Mutations in an antibody Fv modelled against a Roseivivax antitoxin domain protein

The target was the antitoxin Xre/MbcA/ParS-like toxin-binding domain-containing protein from Roseivivax.

Target sequence: MHESSTESRRKLIELLEAKVGRERAREFLHTPNPILGWQKPAEILDADHLGLMRMTVLVTSMGRESVAA

Starting Fv, numbered sequentially along each chain: VH: QVQLVQSGAEVKKPGASVKVSCKASGYTSTSYYMHWVRQAPGQGLEWIGKINARNGNTHFNQKFEDRATLTVDRSTSTVYMELSSLRSEDTAVYYCAKEEDLALKYWGQGTTVTVSS VL: DIQMTQSPSSLSASVGDRVTITCRTSGNVYDDLAWYQQKPGKAPKLLIYNADSLADAVPSRFSGSGSGTDYTLTISSLQPEDFATYYCQHYLLSPYTFGGGTKVEIK

In silico complex, binder last:
Amino acid sequence: MHESSTESRRKLIELLEAKVGRERAREFLHTPNPILGWQKPAEILDADHLGLMRMTVLVTSMGRESVAA
Amino acid sequence: QVQLVQSGAEVKKPGASVKVSCKASGYTSTSYYMHWVRQAPGQGLEWIGKINARNGNTHFNQKFEDRATLTVDRSTSTVYMELSSLRSEDTAVYYCAKEEDLALKYWGQGTTVTVSS
Amino acid sequence: DIQMTQSPSSLSASVGDRVTITCRTSGNVYDDLAWYQQKPGKAPKLLIYNADSLADAVPSRFSGSGSGTDYTLTISSLQPEDFATYYCQHYLLSPYTFGGGTKVEIK
Repeated sequence: MHESSTESRRKLIELLEAKVGRERAREFLHTPNPILGWQKPAEILDADHLGLMRMTVLVTSMGRESVAA
Repeated sequence: QVQLVQSGAEVKKPGASVKVSCKASGYTSTSYYMHWVRQAPGQGLEWIGKINARNGNTHFNQKFEDRATLTVDRSTSTVYMELSSLRSEDTAVYYCAKEEDLALKYWGQGTTVTVSS
Repeated sequence: DIQMTQSPSSLSASVGDRVTITCRTSGNVYDDLAWYQQKPGKAPKLLIYNADSLADAVPSRFSGSGSGTDYTLTISSLQPEDFATYYCQHYLLSPYTFGGGTKVEIK
């Protein structure tokens, strides 16, 4: 019923790391992104439930190295 | 260099509210977030929350979410923290701190808030 | 919430000693971790950010290391001015919690 919002965010960050590796995951989280209206992904994850949903869609749609390629 | 100057010490009774100001000066920075951190006497640092000084968006430690309010006056480069329904355990030094590279690089001098019956 | 466990809570060491302080996190913080120094009556001062990056004007005897859930602050040769309390903090996701602190006394 309830996986806390903190736990859900942590799982999403772990998925991101699995897809692009630790260093690119960190760079992605802290770099303004045009798909997110030039907000940093880390700020979107922190903001509200809608931000978590948008990030979930973005991260789950990624292929390996898709952030830089 | 960035300087953060906080308002002076406050003495309050239980149940009251306190509003602490933090004025930023120095160079213009691309960092948007001002954080608030408190420290009870003889205790460690406790994160209260942060406000994006550009757009007013706030994030709180759940412990404070129902009692803390963060606001910004961009015309004076001043951020405010208000804590309501004060208790004796809210006695602490309250710091504002400005984010740079996501860490808290610039700190105000601290504001002592004393809550006593 | 990600919890931060600092150890030791206090230590005494001699000038010139190598001092190691650890911070263990309850979940991976992906190197979003800072170390602060606080002297009595003063605001904290940033020492290390991003786990291993030295902040401006901080002496090179301070270093940070670690990854995942285990992080370390090292003072390679303790000086008399290093008497202080040291805190770790993560900043991955709110709340951006601090460790409980490590008080370093010089003897």

Every structure described here was computed, and every statement about binding is a prediction drawn from those models rather than a measurement.

The first mutant combined VH A103->S / VL N28->W / VL L93->F. In the starting design, VH A103 had no stable contact with the target, VL N28 in CDR-L1 only grazed target E17, and VL L93 in CDR-L3 lay against target R9, I13 and L45. According to the model, the combination probably raised affinity, and it became the current lead. VH S103 made no lasting contact either, but VL W28 rested on target R10 and I13, and VL F93 on R9, L45 and D46. The Fv also shifted, bringing VH Y33 against target K40 and into a hydrogen bond with E43, while VH K50 approached the like charge of K40. Hydrogen bonds from VL N50 to target R26 and from VL Y96 to D46 were lost, as was packing between VH H59 and D46. The added rings plausibly covered more of the target's aliphatic surface, including the arginine stems, although this mutant could not apportion the credit.

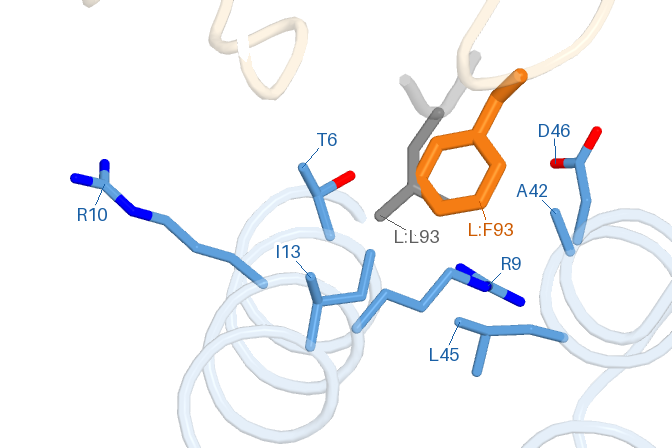
VL L93->F among target residues including R9, I13, L45 and D46, with the old side chain in gray, the new one in orange and the target in blue. These views use one predicted model apiece and draw its polar contacts as dashes; the description keeps to bonds found in a majority of the models.

VH Y32->M replaced a CDR-H1 tyrosine that had no persistent contact with the target. The mutation probably made no difference to predicted binding, and the lead was kept. The methionine did reach target P32 and W38, both nonpolar loop residues that suit a flexible thioether. The benefit may have been offset by the cost of ordering that side chain.

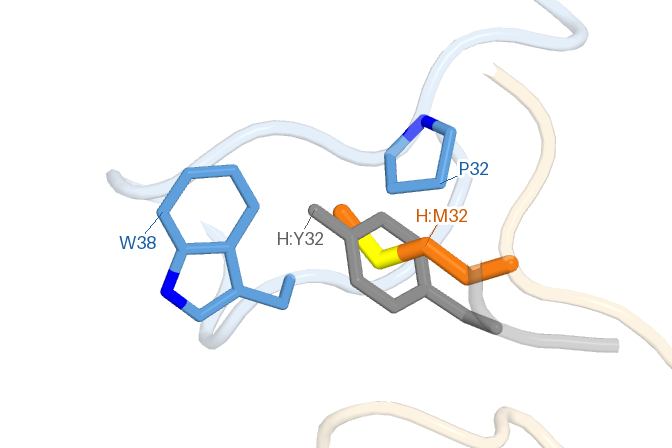
VH Y32->M beside target P32 and W38.

VL S94->K altered a CDR-L3 residue whose backbone was hydrogen bonded to target D46. Introducing the lysine left the computed affinity essentially unchanged, and it was not adopted. The backbone bond persisted, and no salt bridge appeared despite the nearby carboxylate. The position therefore seemed to act mainly through its main chain.

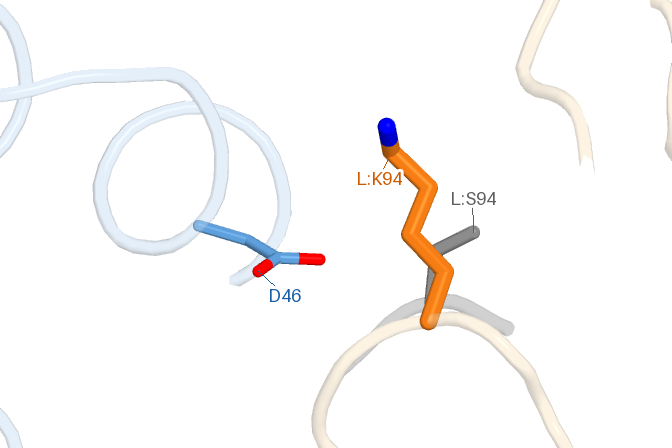
VL S94->K next to target D46.

VL L92->T changed a CDR-L3 leucine that sat against target I13. The prediction in this case was a large loss of affinity, so the leucine stayed. The model could no longer place the Fv on the target with confidence, which left no new contacts to interpret. Threonine is shorter, more polar and branched close to the backbone, and it presumably could not reproduce the hydrophobic fit with the isoleucine.

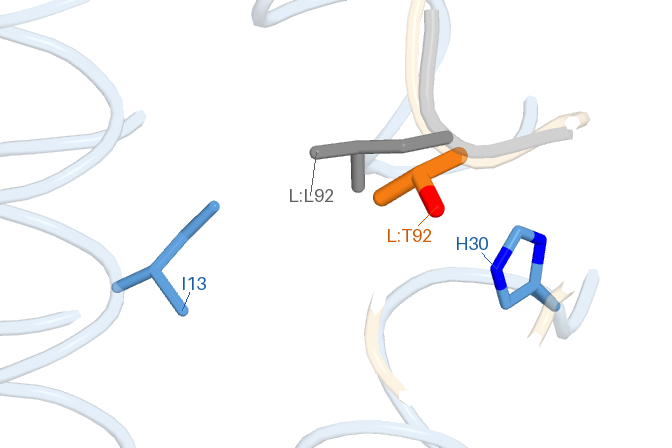
VL L92->T with target I13 and H30.

VH R54->S was made in CDR-H2, where the arginine lay along target W38. In the model it probably lowered affinity, and the lead was retained. The serine had no steady partner on the target. An arginine can spread its aliphatic stem and flat, cationic end over an indole ring, and serine was likely too short to offer anything comparable.

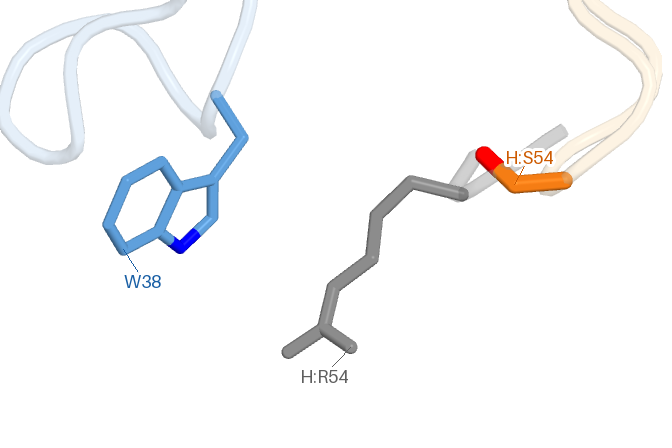
VH R54->S near target W38.

VL S94->H returned to the serine whose main chain bonded to target D46. This mutation was predicted to impair binding severely and was set aside. No reliable binding arrangement emerged. Since the longer lysine had been tolerated, length alone was an unlikely cause; a rigid ring near the backbone may have been harder to accommodate, though the contacts did not establish this.

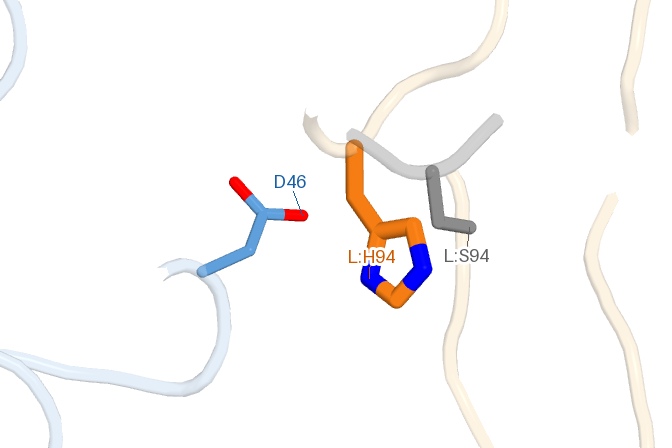
VL S94->H next to target D46.

VL Y96->F removed the hydroxyl from a CDR-L3 tyrosine that had lacked a stable target contact since the first mutant. Its introduction increased the predicted affinity, and the mutant became the current lead. The phenylalanine had no consistent contact either, so the interface offered no direct explanation. One possibility is that a hydroxyl no longer bonded to target D46 had become costly to bury.

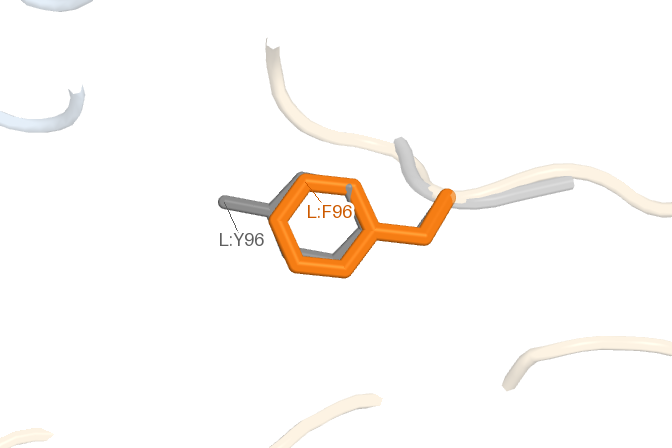
VL Y96->F, with no target residue close enough to be drawn.

VH Y33->R exchanged a CDR-H1 tyrosine that leaned on target K40 and hydrogen bonded to E43. The modelled result was a steep fall in affinity, and the tyrosine was kept. The complex could not be predicted with any assurance. Arginine might in principle have paired with target E43, but it would also have added positive charge near target K40 and VH K50. The neutral ring and hydroxyl of tyrosine appeared better suited to this patch of mixed charge.

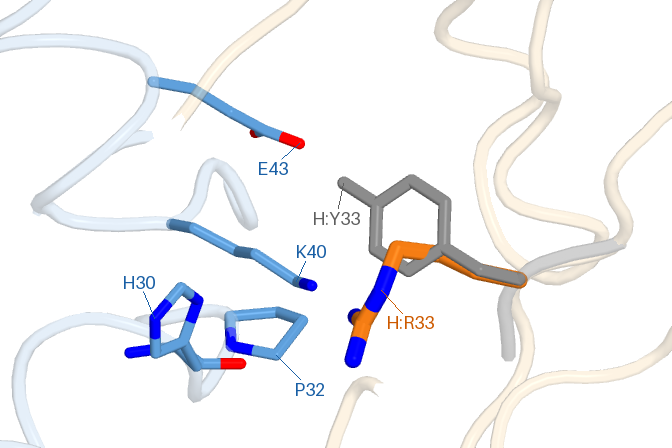
VH Y33->R, with the mutant laid onto the earlier design's pose, among target H30, P32, K40 and E43.

VH L102->P was placed in CDR-H3, where the leucine touched target R26 and H30. By the model's estimate it probably boosted affinity, and it was carried forward in the current lead. The proline kept the contact with target H30 and gave up that with R26. Elsewhere, VH Y33 now packed against target E43, and VH N52 and N55 formed hydrogen bonds to the backbone of target W38 and G37, respectively. A compact residue that stiffens the loop may have allowed the VH domain to settle closer to this stretch of the target.

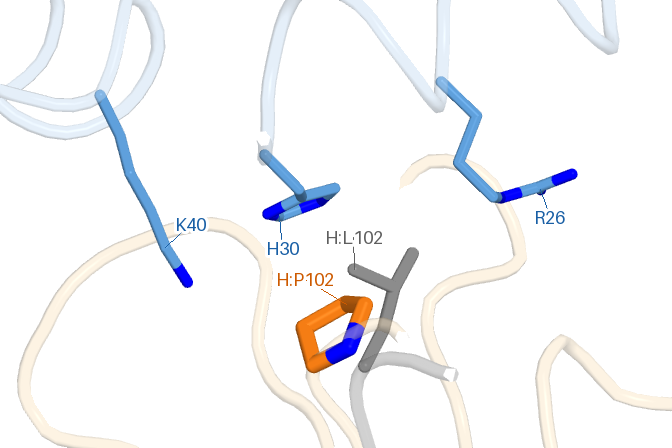
VH L102->P with target R26, H30 and K40.

The next mutant carried VH K50->F / VH P102->Y / VL F93->M. In the current lead, VH K50 formed a salt bridge with target E43 while lying near K40, VH P102 met target H30, and VL F93 covered target R9, L45 and D46. Together the mutations were expected to weaken binding greatly, and none was retained. The model found no convincing placement for the Fv. Loss of the salt bridge, crowding at target H30 and removal of the VL ring were all plausible causes, but they could not be separated.

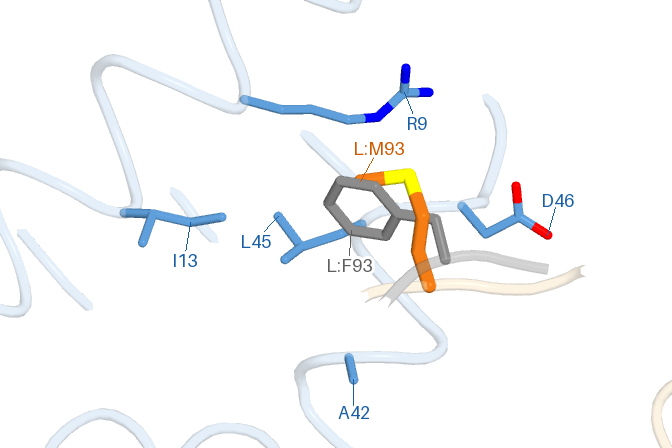
VL F93->M among target R9, I13, A42, L45 and D46.

VH P102->L / VL W28->N / VL F93->L restored the starting residues at sites that contacted, in turn, target H30, target R10 and I13, and target R9, L45 and D46. These reversions sharply decreased the computed affinity, and the lead stood. The position of the Fv became uncertain. Because VH S103 and VL F96 were still present, they were apparently insufficient without the proline and the two aromatic residues, whose individual shares this mutant did not resolve.

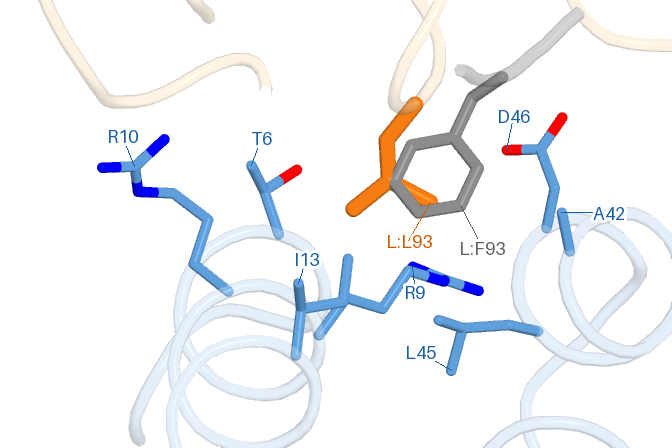
VL F93->L among target residues including R9, I13, L45 and D46.

VL S94->N again varied the residue that held target D46 through its backbone. The prediction showed no real difference in affinity, and serine remained in the lead. Asparagine preserved the same hydrogen bond, as lysine had. The site thus seemed to accept small or flexible polar side chains without benefiting from them, with histidine the exception among the residues tried.

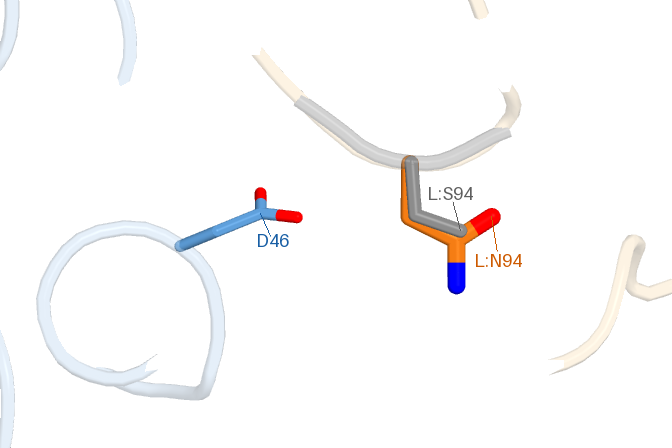
VL S94->N next to target D46.

VL D32->V replaced a CDR-L1 aspartate that formed a salt bridge with target R26 and both hydrogen bonded to and rested against H30. The model indicated much lower affinity, and the mutation was not taken up. The valine only brushed target H30 and A42, and the Fv moved. VH Y33 lost its packing with target E43, while VH N52 and R54 lost their hold on W38. Valine can neither balance a charge nor accept a side-chain hydrogen bond, and the distant losses suggested that the aspartate helped to orient the whole Fv.

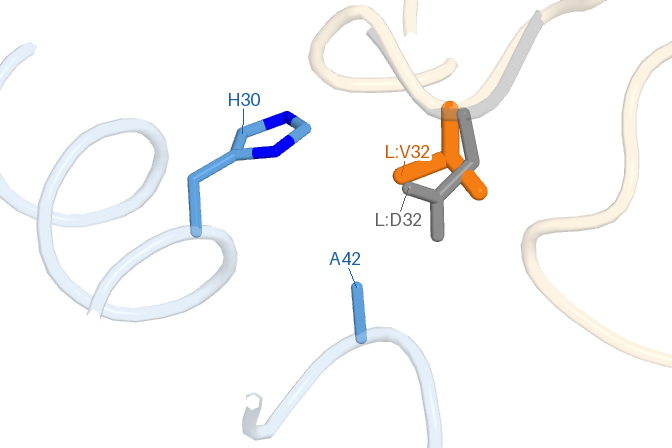
VL D32->V with target H30 and A42, the old binder laid onto the new pose.

In VH R54->I / VL Y91->K / VL L92->V, the original residues had respectively lain on target W38, skimmed H30 and pressed against I13. The combination was predicted to impair binding heavily, and the lead was unchanged. No trustworthy model of the complex resulted. Replacing VH R54 or VL L92 alone had already been unfavorable, and valine shares the short, branched shape of threonine. The VL lysine might also have been repelled by the basic surface near target H30, but its effect was not isolated.

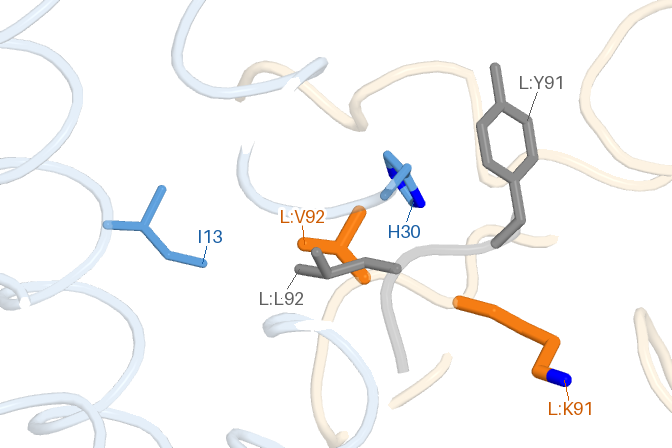
VL L92->V / VL Y91->K with target I13 and H30.

VL W28->S changed the CDR-L1 tryptophan that spanned target R10 and I13. The outcome was a large predicted loss of affinity, and the tryptophan was retained. The model did not settle on a dependable binding mode. As a single mutation, this supported the inference that the broad indole surface mattered in its own right, since serine could cover little of the arginine stem or the isoleucine.

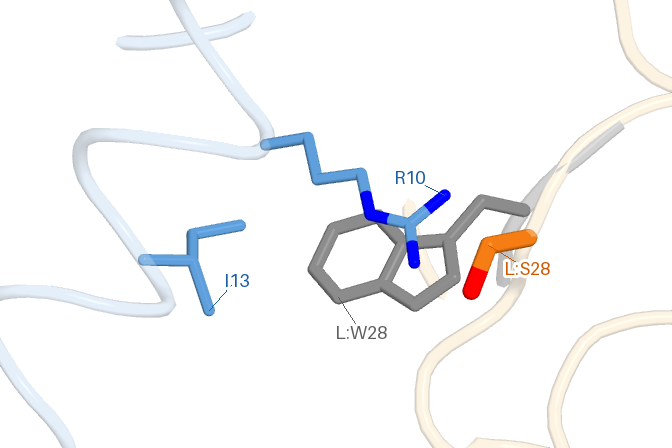
VL W28->S, with the mutant laid onto the earlier design's pose, beside target R10 and I13.

The best design overall was therefore the lead established by VH L102->P, which carried VH L102->P / VH A103->S / VL N28->W / VL L93->F / VL Y96->F relative to the start. Its interface was modelled with confidence, and its predicted binding was far better than that of the starting Fv.

Final design: VH: QVQLVQSGAEVKKPGASVKVSCKASGYTSTSYYMHWVRQAPGQGLEWIGKINARNGNTHFNQKFEDRATLTVDRSTSTVYMELSSLRSEDTAVYYCAKEEDPSLKYWGQGTTVTVSS VL: DIQMTQSPSSLSASVGDRVTITCRTSGWVYDDLAWYQQKPGKAPKLLIYNADSLADAVPSRFSGSGSGTDYTLTISSLQPEDFATYYCQHYLFSPFTFGGGTKVEIK

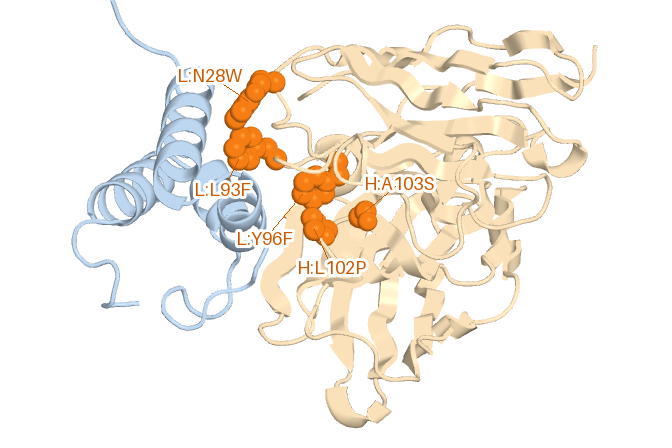
The whole final complex, with the target in pale blue, the binder in pale orange and the side chains that differ from the start as orange spheres.

Taken together, the predictions favored generous nonpolar cover over target R9, R10, I13 and L45, supplied by tryptophan at VL 28, leucine at VL 92 and phenylalanine at VL 93, although the last was never varied alone. They also favored a carboxylate at VL 32 facing target R26 and H30, and a compact proline at VH 102 beside H30. On the remaining surface, tyrosine at VH 33 suited target K40 and E43, and arginine at VH 54 suited W38. The final model added salt bridges from VH K50 to target E43, VH E99 to K40 and VL D31 to R22, and a hydrogen bond from VL Y30 to E17, none of which was tested in isolation. Phenylalanine was preferred to tyrosine at VL 96, whereas VL 94 mainly needed to keep its backbone bond to target D46. The models argued against small polar residues at VL 28, VL 92 or VH 54, loss of the acid at VL 32, arginine at VH 33 and histidine at VL 94.